# Editing a helical minibinder against a Bacillus YtzH-like protein

A tryptophan on one of the target's helices stood out in the binding site, lying against the first helix of the starting design. The target was a YtzH-like protein from an unclassified Bacillus, and the binder was a 67-residue, two-helix minibinder. All structures and binding outcomes were computed, and none was tested experimentally.

Target sequence: MNKHKKESTTYWWIPFCFKIRDSWKGCMKMPLNQQNQMNLLKDILNNHQTDCCGSVSECEQLERLVKSLMINSEVDHNVKNLLQEIYDYSQTGAQTGNLDDHIMSNQQKLSEWVSDIDQYS

Starting binder: SEDDEEREQRRLYLMQIRIQVKKFIRELKKFIKKAKDEGDDDAVELAEAMLEQLEALAEFLEKLINQ

A model of the two together, with the target as the first chain:
Amino acid sequence: MNKHKKESTTYWWIPFCFKIRDSWKGCMKMPLNQQNQMNLLKDILNNHQTDCCGSVSECEQLERLVKSLMINSEVDHNVKNLLQEIYDYSQTGAQTGNLDDHIMSNQQKLSEWVSDIDQYS
Amino acid sequence: SEDDEEREQRRLYLMQIRIQVKKFIRELKKFIKKAKDEGDDDAVELAEAMLEQLEALAEFLEKLINQ
């Protein structure tokens, strides 16, 4: 008998998520380094490209990552040129009424941005 | 300001986790497709239960990010 009651399902990960949220201020006061910020940026772009969907919060995170990386003197100037294009993409994505169409229409650029960032690293 | 920086770091940290969860969900969906094609019903049942939990986790993380 394959009957299962979803309303009695306990999500084992919920206490873990609250612990992360509550402990975060003590453990994460140091800013992430440039490499970790760039890796998150690439991961978001790769997920948009692969999944053909995303969220407004992801676009807002991309905007913040670009702003942070643009003022970092260690970031290669060729990468900063790409970051300007990614900023425009993310700003439009955060404001559009149809994010999925925006992501779909930028599939080629998403792939090229990640590939080009890797070449300049 | 320090409060703004702390909020940005919190969102950044939670987004890193959420993005990794989304990657795992994608790989799990590929596994489920292969398990269905092979007729491995026990593997499908286990993997679909895990997928439900991970999708709920990703949604919960999105809510935390937006707090």
């Amino acid at each position: 008998m394959n009957k299962h009651k979803k309303e009695s399902t306990t999500y084992w990960w919920i206490p873990f998520c609250f612990k992360i949220r509550d402990s975060w201020k003590g453990c994460m006061k140091m800013p992430l380094n440039q490499q970790n910020q760039m890796n998150l940026l690439k991961d978001i772009l790769n997920n948009h490209q692969t999944d053909c969907c995303g969220s407004v919060s992801e676009c807002e995170q991309l905007e913040r990552l670009v702003k942070s990386l643009m003022i970092n003197s260690e970031v290669d100037h060729n990468v900063k040129n790409l970051l300007q294009e990614i900023y425009d993409y993310s700003q439009t994505g955060a404001q559009t009424g149809n994010l999925d169409d925006h992501i779909m229409s930028n599939q080629q650029k998403l792939s090229e941005w990640v590939s080009d960032i890797d070449q300049y690293s | 300001s320090e409060d703004d920086e702390e909020r940005e770091q919190r969102r950044l940290y939670l987004m890193q986790i959420r993005i990794q969860v989304k990657k795992f969900i994608r790989e799990l969906k590929k596994f489920i497709k292969k398990a269905k094609d092979e007729g491995d019903d026990d593997a499908v049942e286990l993997a679909e239960a895990m997928l439900e939990q991970l999708e709920a986790l990703a949604e919960f993380l999105e809510k935390l990010i937006n707090q």

Each round edited the binder and compared the variant with the best design so far.

## Round 1

Arg10 to Lys, Leu14 to Ala and Lys22 to Leu altered the first helix, where the original residues lay against target Trp24, grazed Ile20 and paired with Glu58, respectively. The predicted effect on binding was detrimental. The binder shifted, Lys10 and Ala14 made no lasting contact, and Leu22 only brushed the target. Lost packing and the lost salt bridge probably both contributed.

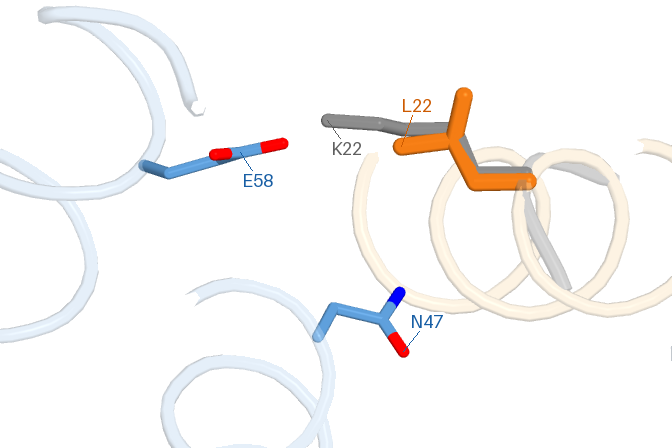
Lys22 to Leu near target Asn47 and Glu58, with binders superposed, the old side chain gray, the new one orange and target residues blue. These views use one predicted model apiece and draw its polar contacts as dashes; the description keeps to bonds found in a majority of the models.

## Round 2

The edits were Arg11 to Met, Ile19 to Arg and Arg26 to Lys. Arg11 had adjoined target Arg64, Ile19 had nestled among Leu40, Asp43, Ile44 and Glu58, and Arg26 had bonded to Asn47 and Asp51. Together, the edits produced a large loss in predicted binding. No reliable pose emerged, though placing a charge against target Leu40 and Ile44 was a plausible cost.

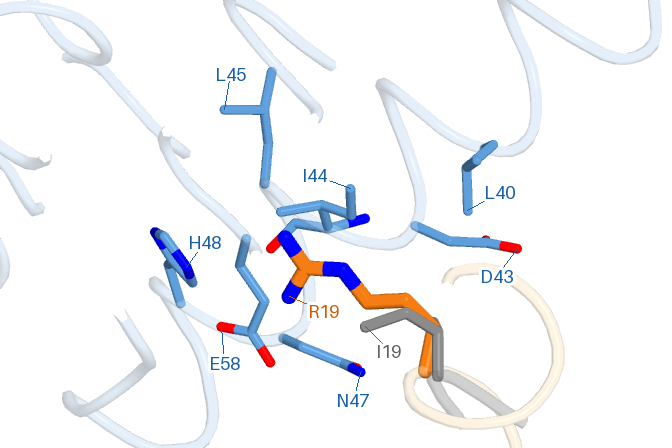
Ile19 to Arg, overlaid on the earlier pose, near target Leu40, Asp43, Ile44 and Glu58.

## Round 3

Ile17 to Leu, Glu52 to Ser, Glu62 to Ala and Leu64 to Phe were combined. Ile17 had contacted target Ile20, Glu62 had hydrogen-bonded to Ser57, and the others were peripheral. Predicted affinity declined sharply. Alanine could not keep that hydrogen bond, but the uncertain pose left the cause unresolved.

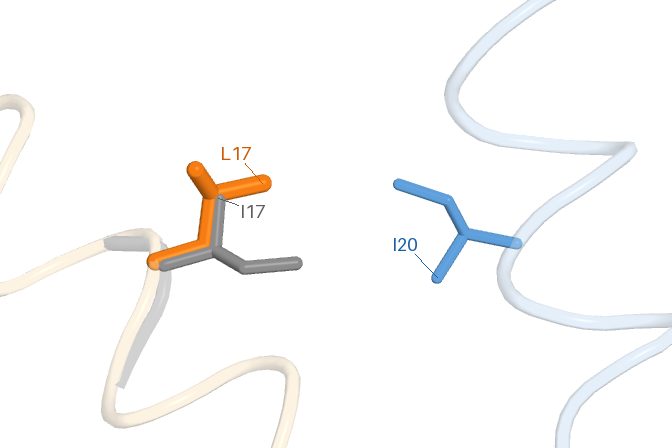
Ile17 to Leu, overlaid on the earlier pose, beside target Ile20.

## Round 4

Glu52 to Gln and Asn66 to His replaced second-helix residues that skimmed target Tyr11 and Ser57. The modeled effect was strongly detrimental. Neither replacement engaged the target firmly, and binder Gln20 and Lys23 lost interactions with target Asp43. The local contacts did not explain so large a drop.

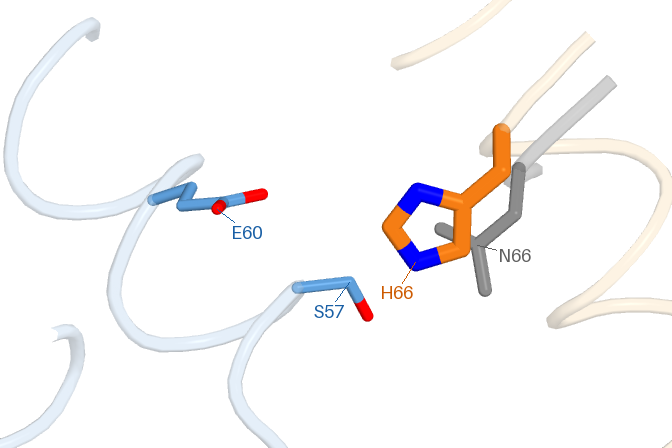
Asn66 to His near target Ser57 and Glu60.

## Round 5

Leu64 to Met and Asn66 to Thr changed residues in marginal contact with target Arg21 and Ser57. They produced no net change in predicted binding. Met64 settled against that arginine while Thr66 stayed peripheral, suggesting that extra packing here mattered little. The edits were not kept.

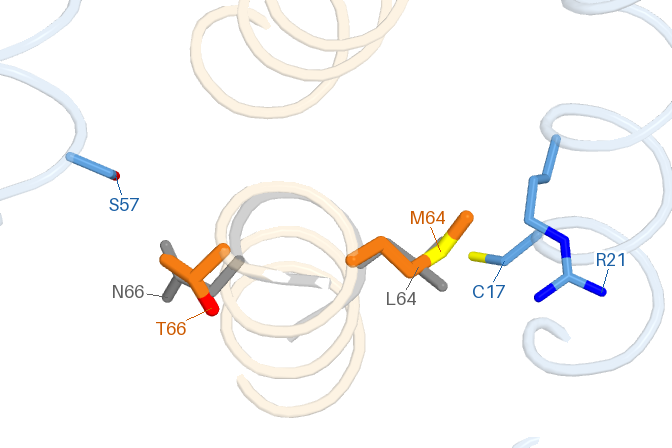
Leu64 to Met and Asn66 to Thr near target Cys17, Arg21 and Ser57.

## Round 6

Glu6 to Met, Glu8 to Tyr, Gln9 to Asn and Arg11 to Phe remodeled the start of the first helix. Glu6 had grazed target Trp24, Gln9 had touched Trp24 and Pro31, and Glu8 and Arg11 had flanked Arg64. Predicted affinity fell steeply. The pose was unreliable, although removing an acid beside target Arg64 may have contributed.

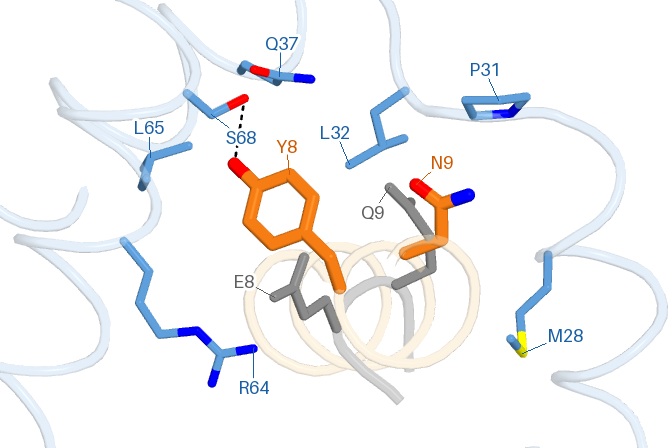
Glu8 to Tyr and Gln9 to Asn near target Pro31, Leu32 and Arg64.

## Round 7

The edits were Ala56 to Met, Leu57 to Tyr and Glu62 to Arg. Ala56 and Leu57 had rested on target Trp13, and Glu62 had bonded to Ser57. The computed effect on binding was severely detrimental. Larger side chains may have crowded the tryptophan, but no dependable pose was available to show this.

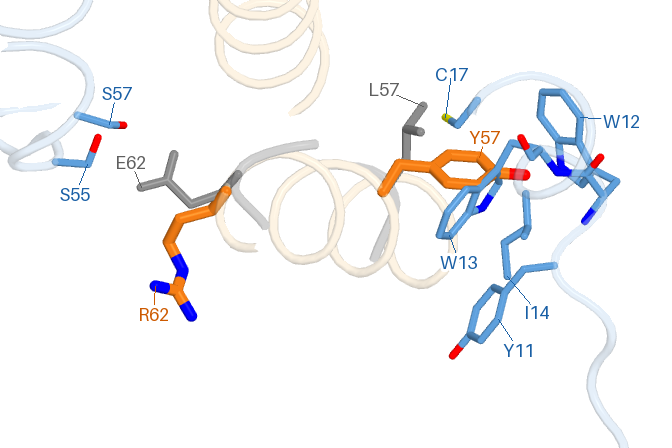
Leu57 to Tyr and Glu62 to Arg, overlaid on the earlier pose, near target Trp13 and Ser57.

## Round 8

Gln9 to Val replaced a contact with target Trp24 and Pro31, and Leu14 to Phe replaced a faint one with Ile20. The pair produced a gain in predicted binding and was carried forward. Val9 only brushed target Met28, whereas Phe14 lay against Ile20, Arg21 and Trp24. The ring probably covered this patch more fully than leucine, although neither edit was tested alone.

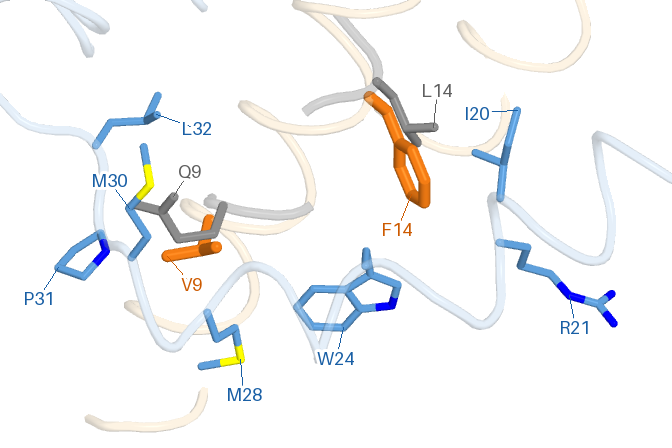
Gln9 to Val and Leu14 to Phe near target Ile20, Arg21, Trp24 and Met28.

## Round 9

The edits were Tyr13 to Phe, Gln53 to Gly and Phe60 to Tyr. Tyr13 had bonded to target Ser23 beside Trp24 and Cys27, Gln53 had bonded around Thr10 to Trp13, and Phe60 had covered Trp13 and Cys17. Predicted affinity improved, and all three were retained.

Phe13 packed against target Ser23, Trp24 and Cys27, Tyr60 kept Cys17, and Gly53 gave up the hydrogen bonds. Binder Ile17 and Leu54 gained contacts with target Ile20 and Trp12. Better nonpolar packing may have outweighed the lost bonds.

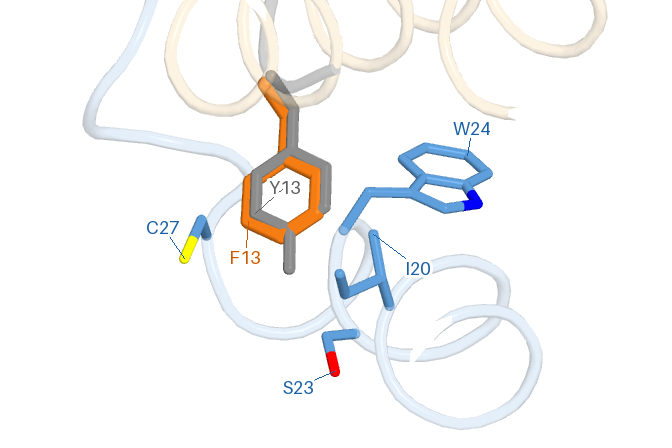
Tyr13 to Phe near target Ile20, Ser23, Trp24 and Cys27.

## Round 10

Phe14 to Lys and Arg18 to Leu replaced the ring beside target Trp24 and a salt bridge to Glu58. The predicted effect on binding was detrimental. The binder moved, Lys14 found no stable partner, and Leu18 scarcely reached target Glu58. A charge facing the largely nonpolar patch and a hydrocarbon facing the acid were both probably poor matches.

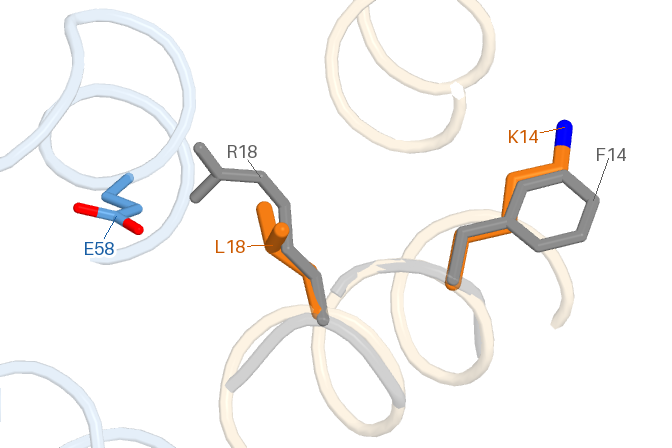
Phe14 to Lys and Arg18 to Leu, with binders superposed, showing target Glu58.

## Round 11

Glu5 to Asp, Glu6 to Ser, Glu45 to Gln and Gly53 to Ile were combined. Glu5 had lacked a steady partner, Glu6 had touched target Trp24 and Met28, Glu45 had paired with Lys5, and Gly53 had skimmed Trp12 and Trp13. The edits left predicted binding essentially unchanged and were not kept. None of the replacements held a contact, but the binder shifted and its Phe24 reached target Trp12 and Trp13, perhaps compensating.

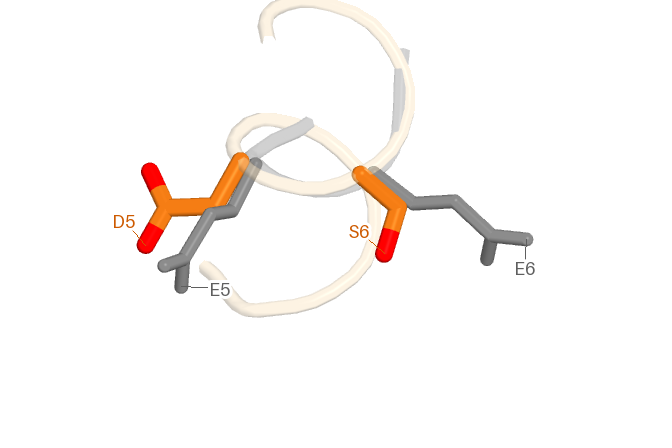
Glu6 to Ser and Glu5 to Asp, with binders superposed and no target residue near enough to draw.

## Round 12

Glu6 to Pro and Lys22 to Met replaced a contact with target Trp24 and Met28 and a salt bridge to Glu58. Predicted affinity declined sharply. Pro6 made no lasting contact, and Met22 only grazed the target. Because serine at position 6 had been tolerated, helix distortion by proline and loss of the lysine's charge were likelier causes than the missing Glu6 contacts.

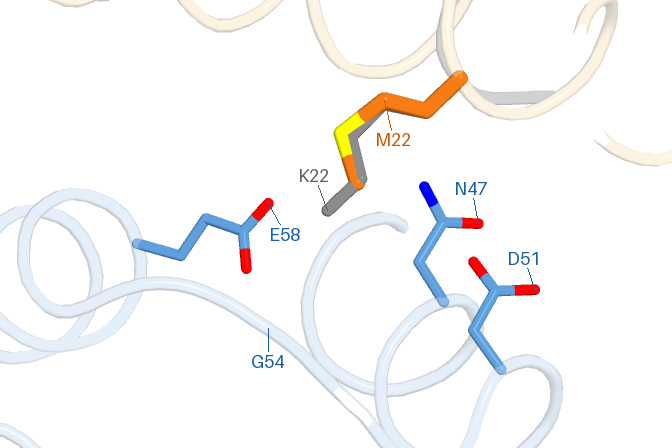
Lys22 to Met near target Asn47, Asp51 and Glu58.

## Round 13

The edits were Glu2 to Leu, Arg18 to Lys, Ile19 to Met and Ala49 to Glu. Glu2 and Ala49 had made little or no contact, Arg18 had paired with target Glu58, and Ile19 had sat among Leu40, Asp43, Ile44 and Glu58. The predicted effect was favorable, and the set was carried forward.

Leu2 reached target Trp24 from the N-terminal loop, and Lys18 kept the salt bridge while bonding to Ser55. Met19 traded packing on target Leu40 for Asn47, and Glu49 stayed peripheral. Added coverage with the charge pairing preserved probably helped, though no edit was isolated.

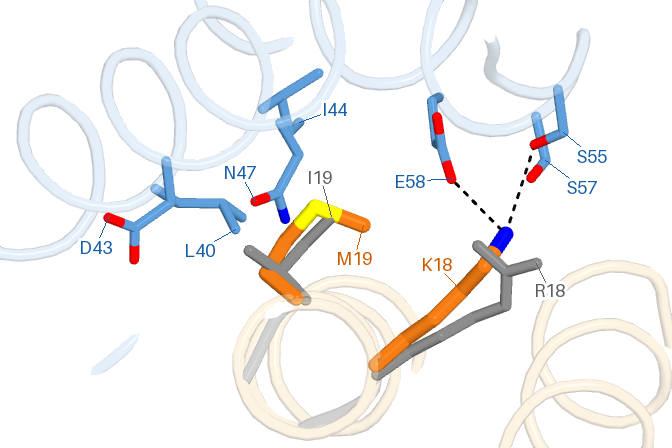
Ile19 to Met and Arg18 to Lys near target Ile44, Asn47, Ser55 and Glu58.

## Round 14

Val9 to Ala, Phe14 to Tyr and Leu54 to Ile changed residues resting on target Leu32, the Ile20–Trp24 patch and Trp12, respectively. They produced a large loss in predicted binding. In a different pose, Ala9 lost contact, Tyr14 bonded to target Asp43, and Ile54 met Met30 and Pro31. The original patch may have accommodated the added hydroxyl poorly.

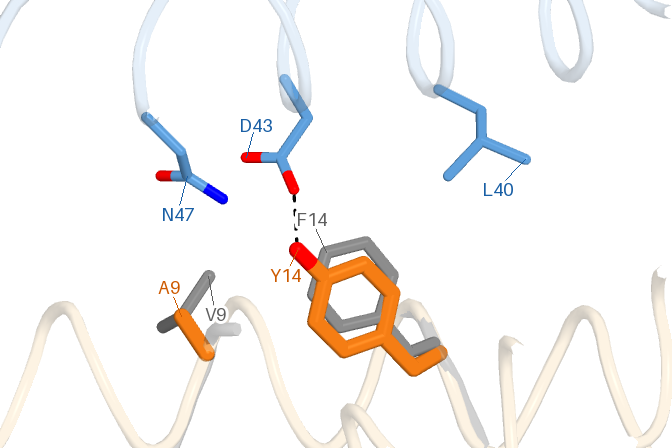
Phe14 to Tyr and Val9 to Ala, with binders superposed, showing target Leu40, Asp43 and Asn47.

## Round 15

Phe13 to Leu and Lys18 to Tyr replaced a ring against target Ser23, Trp24 and Cys27 and a lysine bonded to Ser55 and Glu58. Predicted affinity fell steeply. The binder shifted, Leu13 slid from target Trp24 toward Met28, and Tyr18 hydrogen-bonded to Glu58. That neutral bond may have been a poor substitute for a salt bridge.

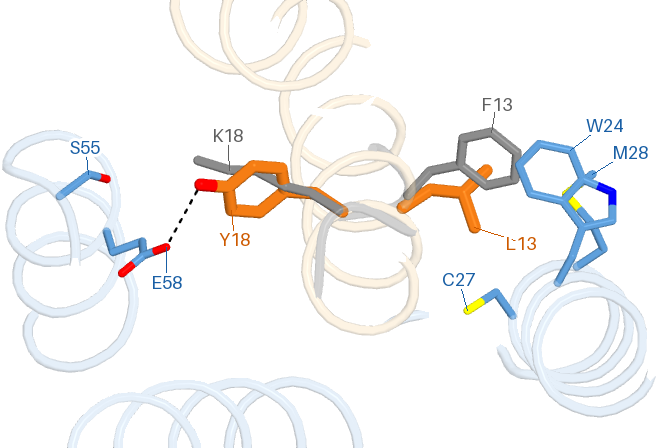
Phe13 to Leu and Lys18 to Tyr, with binders superposed, near target Trp24, Cys27 and Glu58.

## Round 16

Phe13 to His and Lys18 to Leu replaced the same ring beside target Trp24 and the same partner of Glu58. The modeled effect was strongly detrimental. The binder shifted, His13 left target Trp24 and bonded to the Cys27 backbone, and Leu18 hardly met Glu58. A smaller, polar ring and the missing charge probably both contributed.

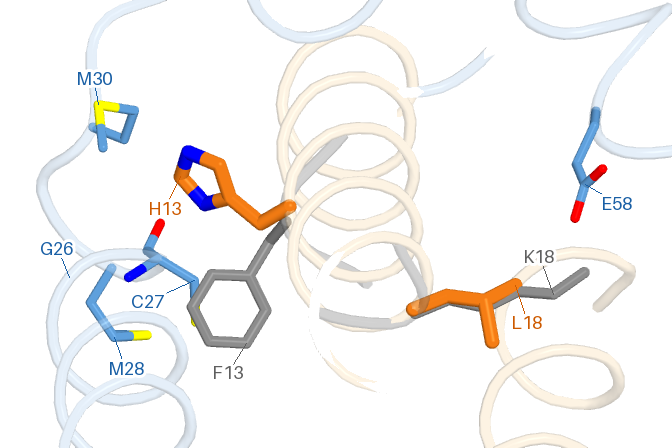
Phe13 to His and Lys18 to Leu, with binders superposed, near target Cys27, Met30 and Glu58.

## The best design

The round 13 design, which included the edits from rounds 8 and 9, was the best overall. Its predicted binding far exceeded that of the start, and its interface was modeled with confidence.

Final binder: SLDDEEREVRRLFFMQIKMQVKKFIRELKKFIKKAKDEGDDDAVELAEEMLEGLEALAEYLEKLINQ

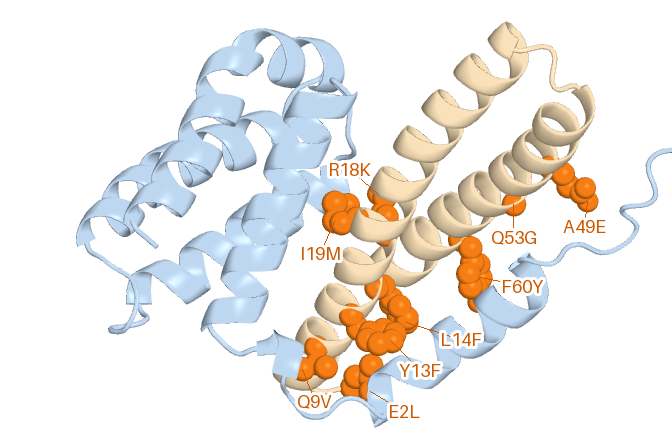
The whole final complex, with the target pale blue, the binder pale orange and side chains that differ from the start as orange spheres.

## What the predictions favored

The first helix carried most of the interface. Around target Ile20, Trp24 and Cys27, the predictions favored phenylalanine at binder positions 13 and 14, supported by Leu2, Arg10 and Ile17. Nonpolar side chains, methionine in the best design, suited binder positions 15 and 19 near target Leu40 and Ile44.

The target's acidic residues favored positive partners: binder Lys18 and Lys22 for Glu58, Lys23 for Asp43, and Arg26 for Asp51. On the second helix, binder Leu54, Ala56 and Tyr60 covered target Trp12, Trp13 and Cys17, while Glu62 bonded to Ser57.

Edits were always grouped, so individual preferences remained inferences. The predictions disfavored variants with neutral residues at binder position 18 or 22, arginine at 19, proline at 6, or replacements for either phenylalanine. They also disfavored enlarging positions 56 and 57 and removing Glu62.